Student: The target is UPF0248 protein AYL30_005480 from Candidatus Bathyarchaeota.

Target sequence: MPKKPRSREIIEQILWDKRFKAEDYILSYVHRGAVGERRNIPLNRILNVKHSWISFIDEEGVESRIPLHRVVEIRNVKTGRRVWAKASA

Starting minibinder: SPKEEDLERYREFLREFMKSRRLRRGLRAAREARARGLSEDEAFEEAKRAAGRAGAAMLRLGRRMPKSDEVSFDDMLRVSEEVEREWEASQ

The predicted pose of the binder on its target:
Amino acid sequence: MPKKPRSREIIEQILWDKRFKAEDYILSYVHRGAVGERRNIPLNRILNVKHSWISFIDEEGVESRIPLHRVVEIRNVKTGRRVWAKASA
Amino acid sequence: SPKEEDLERYREFLREFMKSRRLRRGLRAAREARARGLSEDEAFEEAKRAAGRAGAAMLRLGRRMPKSDEVSFDDMLRVSEEVEREWEASQ
Repeated sequence: MPKKPRSREIIEQILWDKRFKAEDYILSYVHRGAVGERRNIPLNRILNVKHSWISFIDEEGVESRIPLHRVVEIRNVKTGRRVWAKASA
Repeated sequence: SPKEEDLERYREFLREFMKSRRLRRGLRAAREARARGLSEDEAFEEAKRAAGRAGAAMLRLGRRMPKSDEVSFDDMLRVSEEVEREWEASQ
């Protein structure tokens, strides 16, 4: 079976490859503080991508950071296709 | 068209964040700098200074919204003024 890319690699591809429109993609992550609580950010709000974390501008215009290991899904909102998902337990 | 898609992408970004006084200060500073004849790069640096750290982050993100090279810096400043007027009218 082919090796699964890391979420960071998919995020970087969508942000930097001109064939992709970052506004068409949503990233879902697990929010600290509540088990099973997910939050979504459009990829066009991602400001920085680092080895172990990303930063983004929230709805209030404030920069926030999340560890990449909290990313659970990346989806194209126009097609509904899941382009990356964390392996479930 | 690529240009229209890029301008609309930028407008949608601006509509979401025009409530930020920091973003508005930066955009106004850039427009004023261009009116004084400063280069695009110089105007953007002035915008970042006027907007502060949080506002500079929003300005950098907005500048990445156009994907093609068909949208000029001055196109973006023109759109920023239009969206600011729309936002003010809605308050």

Tutor: All the structures and binding effects we discuss come from computation, not measurement.

Student: In the first step, how does the binder with L61Y+M65L fare against the starting design?

Tutor: It is predicted to fare worse. On binder helix 4, L61 rests against target R45 and I57, and M65 against target N44. The variant has no reliable placement. Tyrosine may be too bulky there, but either mutation could be responsible. The start remains the running best.

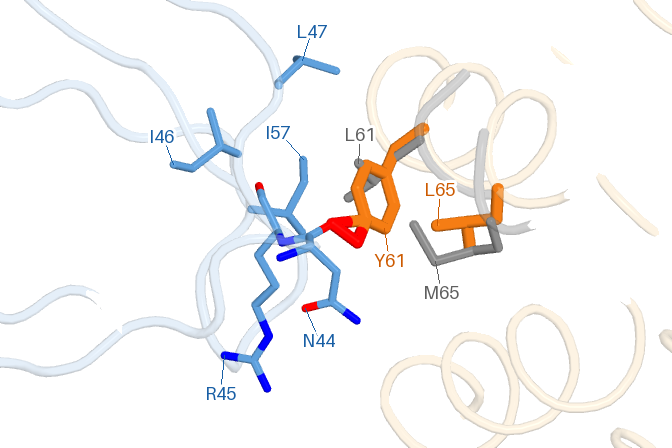
L61Y+M65L near target N44, R45 and I57, with old side chains gray, new ones orange and target residues blue. Throughout, dashed lines are the polar contacts of just the one model drawn; only those that persist from model to model count as bonds in the text.

Student: Real talk, is R60I+L61I bad news for binding?

Tutor: No, good news: predicted binding rises sharply. On helix 4, R60 only grazes target L47, whereas I60 packs against it. I61 keeps the leucine's contacts with target R45 and I57 and adds L47. Binder A57 also gains target L47, A54 gains target G61, F17 trades target G61 for E59, and M65 loses its packing on target N44. The pair plausibly builds a better hydrophobic cluster around target L47, and both mutations enter the running best.

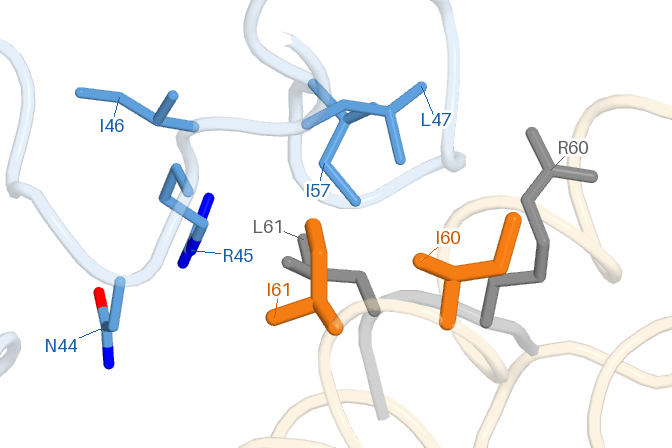
R60I+L61I near target R45, L47 and I57.

Student: Predict the consequence of F17M for target engagement.

Tutor: Probably weaker engagement, so F17 stays. From helix 1, its ring lies against target R45, I57 and E59. Methionine loses I57, and binder K67 also loses hydrogen bonds to the backbone of target I14 and D17. A broad, rigid ring may seat the binder better than a flexible chain.

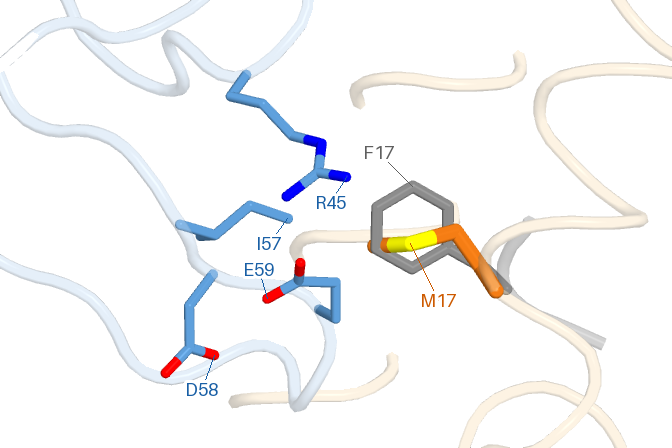
F17M near target R45, I57 and E59.

Student: What happens to binding in the D6E variant?

Tutor: It is predicted to go up. Neither residue at this helix 1 position touches the target steadily, so contacts don't explain the gain. Glutamate generally favors helices more than aspartate does, which might help. D6E is carried forward.

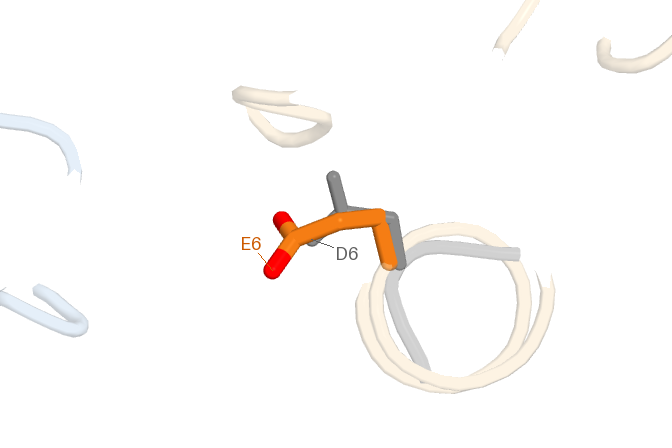
D6E, with no target residue close enough to be drawn.

Student: True or false: the M58L variant binds less tightly than the running best.

Tutor: True, it is predicted to bind far less tightly. M58 on helix 4 lies against target E60 and G61, while the leucine variant cannot be placed with confidence. Glycine leaves the target backbone accessible, and unbranched methionine may fit against it better than forked leucine. M58 stays.

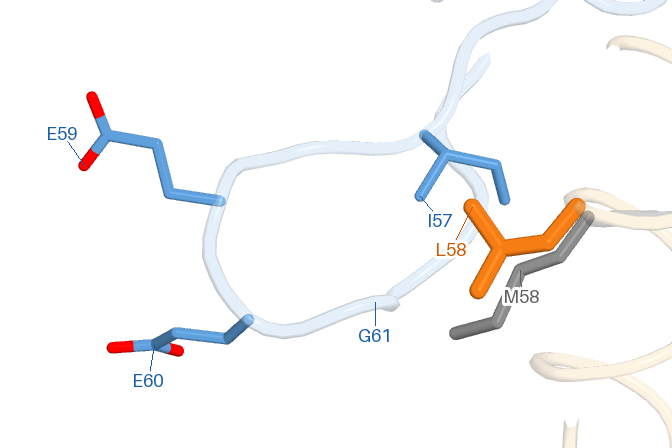
M58L near target E60 and G61.

Student: Does E5G+R9K+M58F reduce binding to the target?

Tutor: Yes, it greatly reduces modelled binding. On helix 1, position 5 has no steady contact before or after. R9 packs against target K21 and E23 and forms a salt bridge with E23, whereas K9 merely puts a positive charge near target K21. F58 loses methionine's contacts with target E60 and G61, though binder F17 gains G61. Either loss could matter, as could glycine loosening the helix. None is kept.

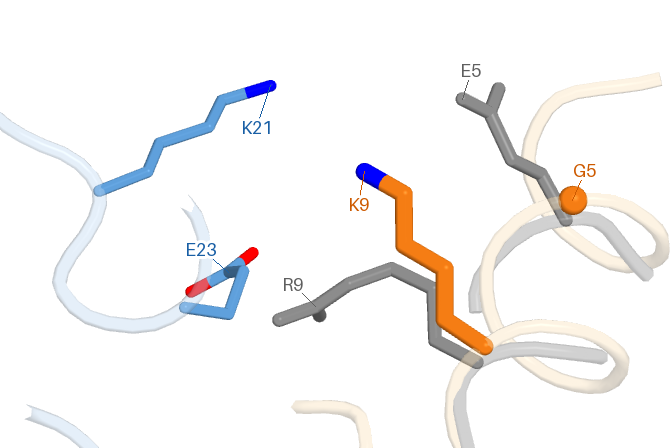
R9K and E5G near target K21 and E23, with the old binder laid onto the new pose.

Student: How does E5Q fare compared with the running best?

Tutor: About equally, by prediction. Neither glutamate nor glutamine holds a lasting target contact here, so the charge seems dispensable in this design. E5 stays.

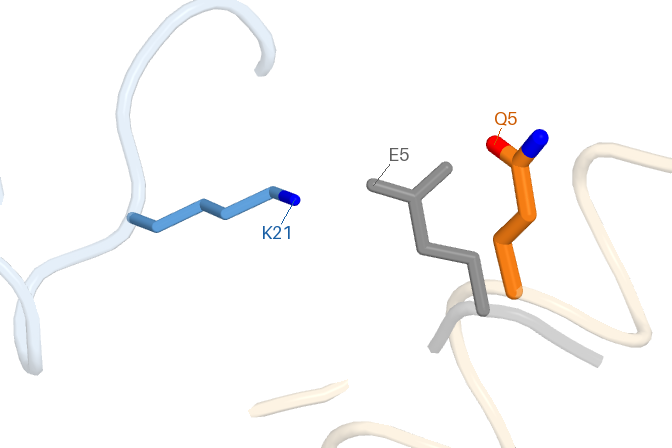
E5Q near target K21.

Student: Is K67E bad news for binding?

Tutor: Yes, predicted binding suffers badly. From a binder loop, K67 hydrogen-bonds to the backbone of target I14, L15, D17 and F20 and leans on target K18. Lysine's ammonium group suits backbone carbonyl oxygens, whereas glutamate cannot donate those bonds. That may be why the variant finds no convincing position. K67 stays.

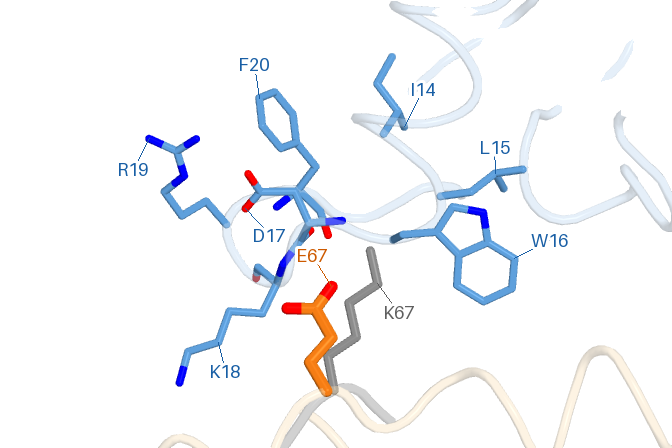
K67E near target I14, L15, D17, K18 and F20, with the variant laid onto the earlier design's pose.

Student: What do you predict M58K does to target engagement?

Tutor: Probably much weaker engagement. Methionine's packing against target E60 and G61 gives way to an uncertain binding arrangement. Lysine is also long and unbranched, but its charged tip is costly to bury. Together with M58L, this suggests that both shape and nonpolar character matter, so M58 remains.

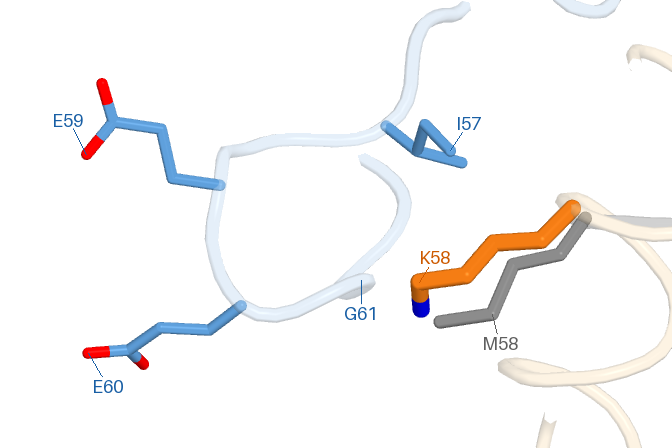
M58K near target E59, E60 and G61.

Student: What happens to binding with E16A+R64T?

Tutor: It is expected to drop steeply. E16 on helix 1 forms a salt bridge with target R45. R64 on helix 4 lies against target W16 and hydrogen-bonds to the backbone of target I46. The variant has no dependable pose. Both replacements are probably too short for those contacts, but their effects can't be separated, and both are dropped.

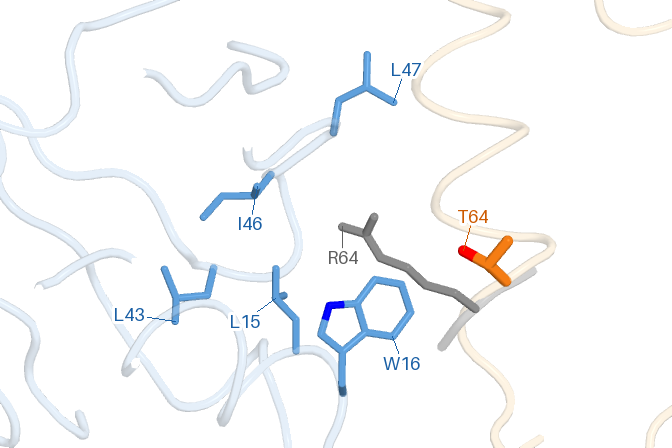
R64T near target W16 and I46.

Student: True or false: F13T+E16K binds less tightly than the running best.

Tutor: True, its computed binding is far weaker. F13 on helix 1 only brushes target N44, while E16 pairs with target R45. No trustworthy complex emerges for the variant. Lysine could repel that arginine, and threonine could unsettle the helix or its packing. Neither is kept.

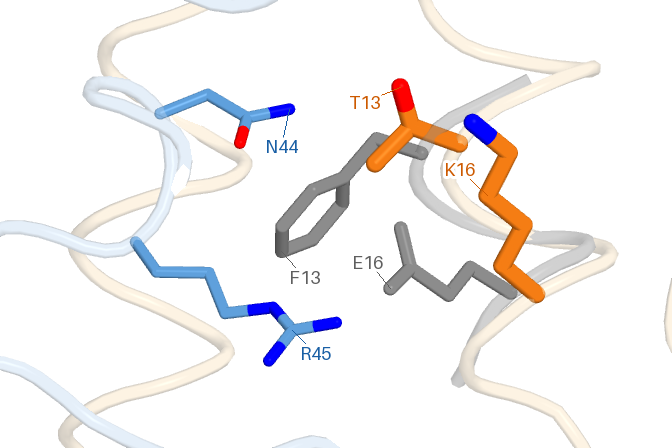
F13T+E16K near target N44 and R45.

Student: Does E5M reduce binding?

Tutor: No, predicted binding holds. Methionine, like glutamate here, makes no persistent target contact, so a hydrophobic chain apparently has nothing to grip. The running best is unchanged.

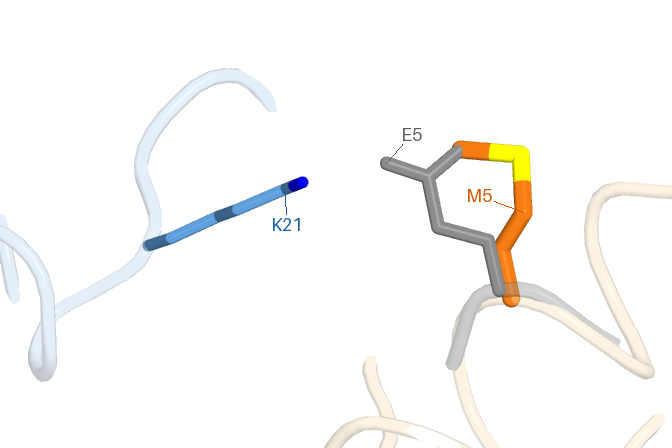
E5M near target K21.

Student: Briefly, how does R53I fare against the running best?

Tutor: It fares far worse in the prediction. R53 on helix 4 only just reaches target E63, yet the isoleucine variant cannot be placed reliably. So light a contact hardly explains the drop, although losing attraction between opposite charges might contribute. R53 stays.

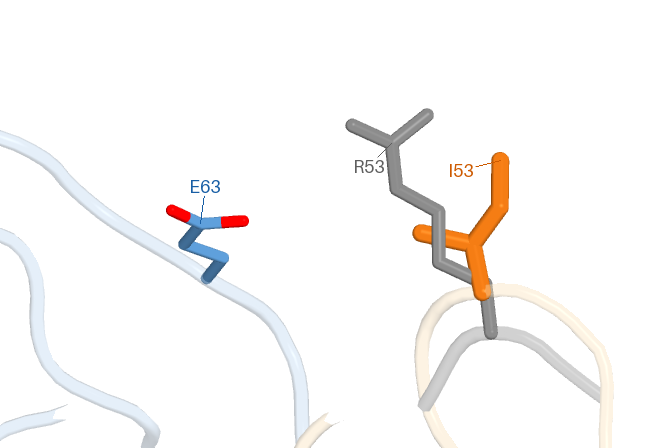
R53I near target E63.

Student: Real talk, is I61V+R64L bad news?

Tutor: Yes, modelled binding suffers heavily. Binder I61 nestles among target R45, I46, L47 and I57, while R64 engages target W16 and the I46 backbone. The variant's placement is unresolved. Valine may underfill the patch, and leucine's side chain cannot donate a hydrogen bond. Either could be costly, and both are dropped.

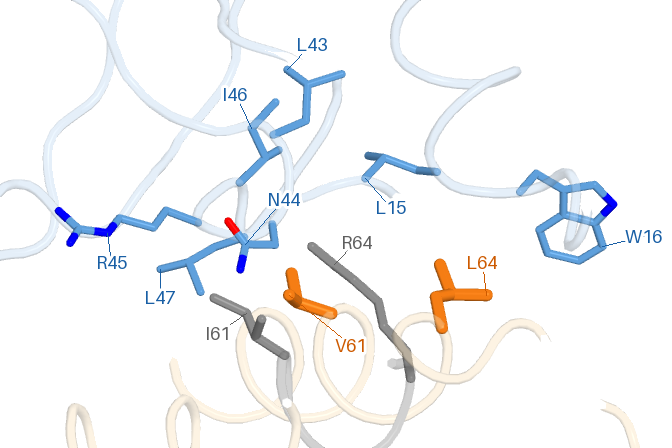
I61V+R64L near target W16, R45, I46 and L47.

Student: Predict the consequence of K19N for engagement.

Tutor: Probably far weaker engagement. K19, in a binder loop, forms a salt bridge with target E59, and the variant has no clear bound position. Asparagine is shorter and neutral, so it presumably cannot replace that pairing. K19 stays.

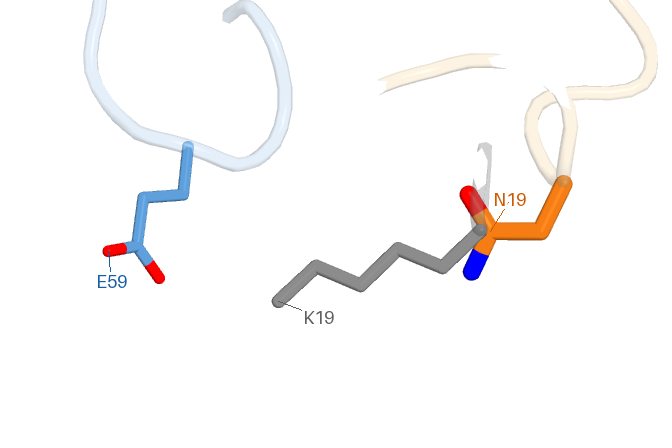
K19N near target E59.

Student: What happens to binding in the E8R variant?

Tutor: It is predicted to go up. E8 on helix 1 has no steady target contact, and R8 sits near the positive target K21. Like charges ordinarily repel, so this contact doesn't account for the gain. E8R joins the running best.

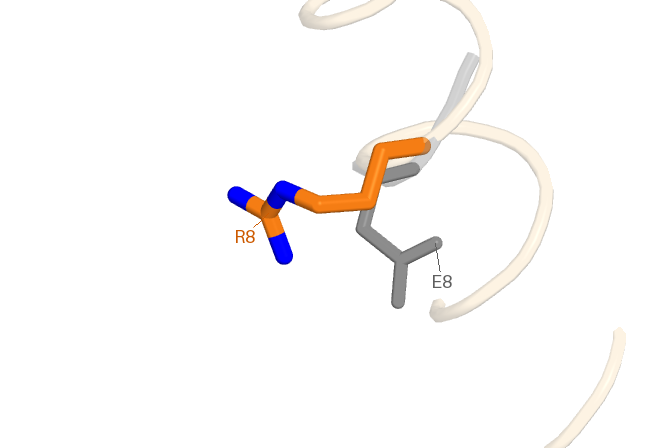
E8R, with no target residue close enough to be drawn.

Student: True or false: E5K+E16D+A57Q binds less tightly than the running best.

Tutor: True, predicted binding is far weaker. In the running best, E5 forms a salt bridge with target K21, E16 forms one with target R45, and A57 on helix 4 sits against target L47. The variant yields no credible arrangement. Charge reversal, aspartate's shorter reach or crowding by glutamine could each contribute. None is kept.

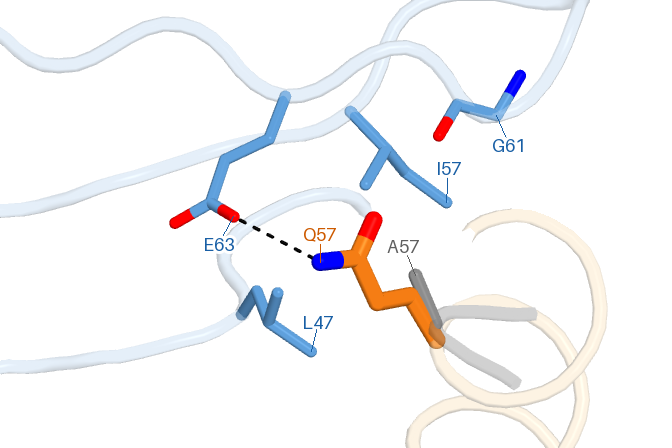
A57Q near target L47, I57, G61 and E63.

Student: Does E16M+R22Y+E40D reduce binding?

Tutor: No, it increases predicted binding. M16 gives up the salt bridge with target R45 and only skims target N44 and R45, while binder M58 loses target G61. Position 22 on helix 2 and position 40 on helix 3 have no steady target contact before or after. The contacts don't explain the gain, and no single mutation can take the credit. All three are carried forward.

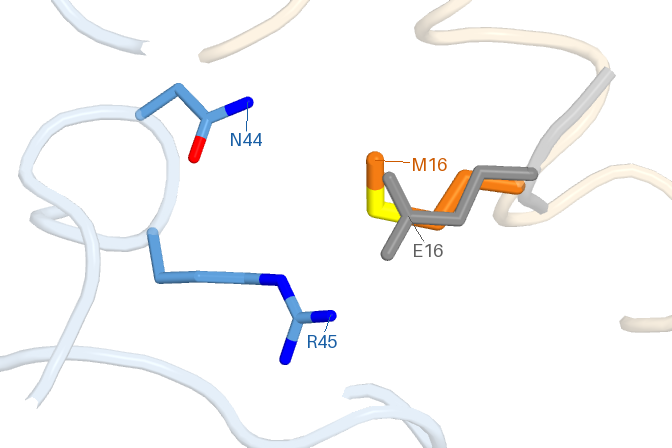
E16M near target N44 and R45.

Student: How does R53Q+M65G fare compared with the running best?

Tutor: It is predicted to fare far worse. R53 now forms a salt bridge with target E63, which neutral glutamine scarcely reaches. Glycine loses M65's faint contacts with target E23 and N44, though binder R9 gains packing on target E23. Alongside R53I, this suggests the positive charge matters, but glycine could also destabilize helix 4. Neither is kept.

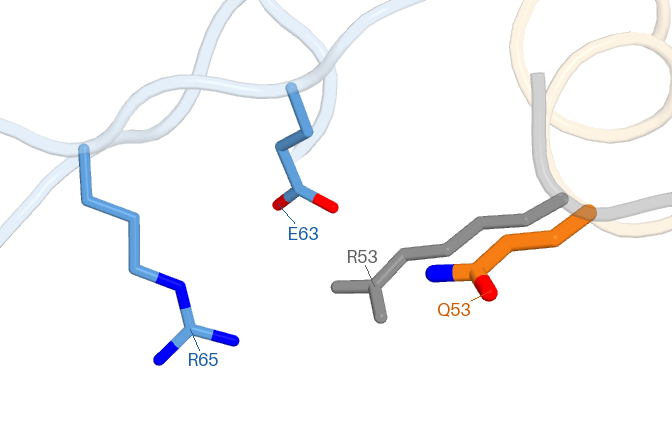
R53Q near target E63 and R65.

Student: Which design is best overall?

Tutor: The one carrying D6E+E8R+E16M+R22Y+E40D+R60I+L61I. It is predicted to bind far better than the start, with a confidently modelled interface.

Final sequence: SPKEEELRRYREFLRMFMKSRYLRRGLRAAREARARGLSDDEAFEEAKRAAGRAGAAMLIIGRRMPKSDEVSFDDMLRVSEEVEREWEASQ

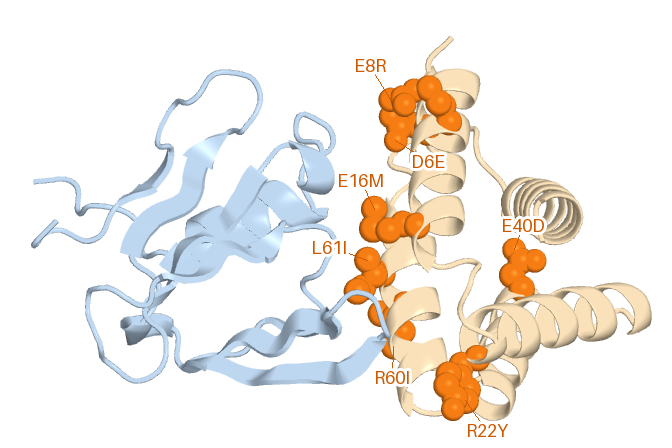
The final complex, with the target pale blue, the binder pale orange and side chains that differ from the start as orange spheres.

Student: So what does this target want from a binder?

Tutor: The predictions favor a hydrophobic center on helix 4, with isoleucines at binder positions 60 and 61 and a small alanine at 57 gathered around target L47, and I61 also reaching target R45, I46 and I57. Nearby, they favor an aromatic F17 against target I57 and E59, and a flexible M58 against target E60, with A54 meeting target G61.

Around that center, they favor long, positive binder side chains: K67 for the backbone of target I14, L15, D17 and F20, R64 for target W16 and the I46 and L47 backbone, R53 for target E63, and R9 for target E23. The evidence for R9, A57, I60, I61 and R64 comes from combined mutations. Binder K19 also seems worth keeping, although its salt bridge is not among the final contacts.

The predictions argue against reversing the charge at binder position 67, removing it at 19 or 53, swapping the ring at 17 for methionine, or putting leucine or lysine at 58. They leave room at 5 and 16, and favor glutamate at 6 and arginine at 8 for reasons the contacts don't reveal.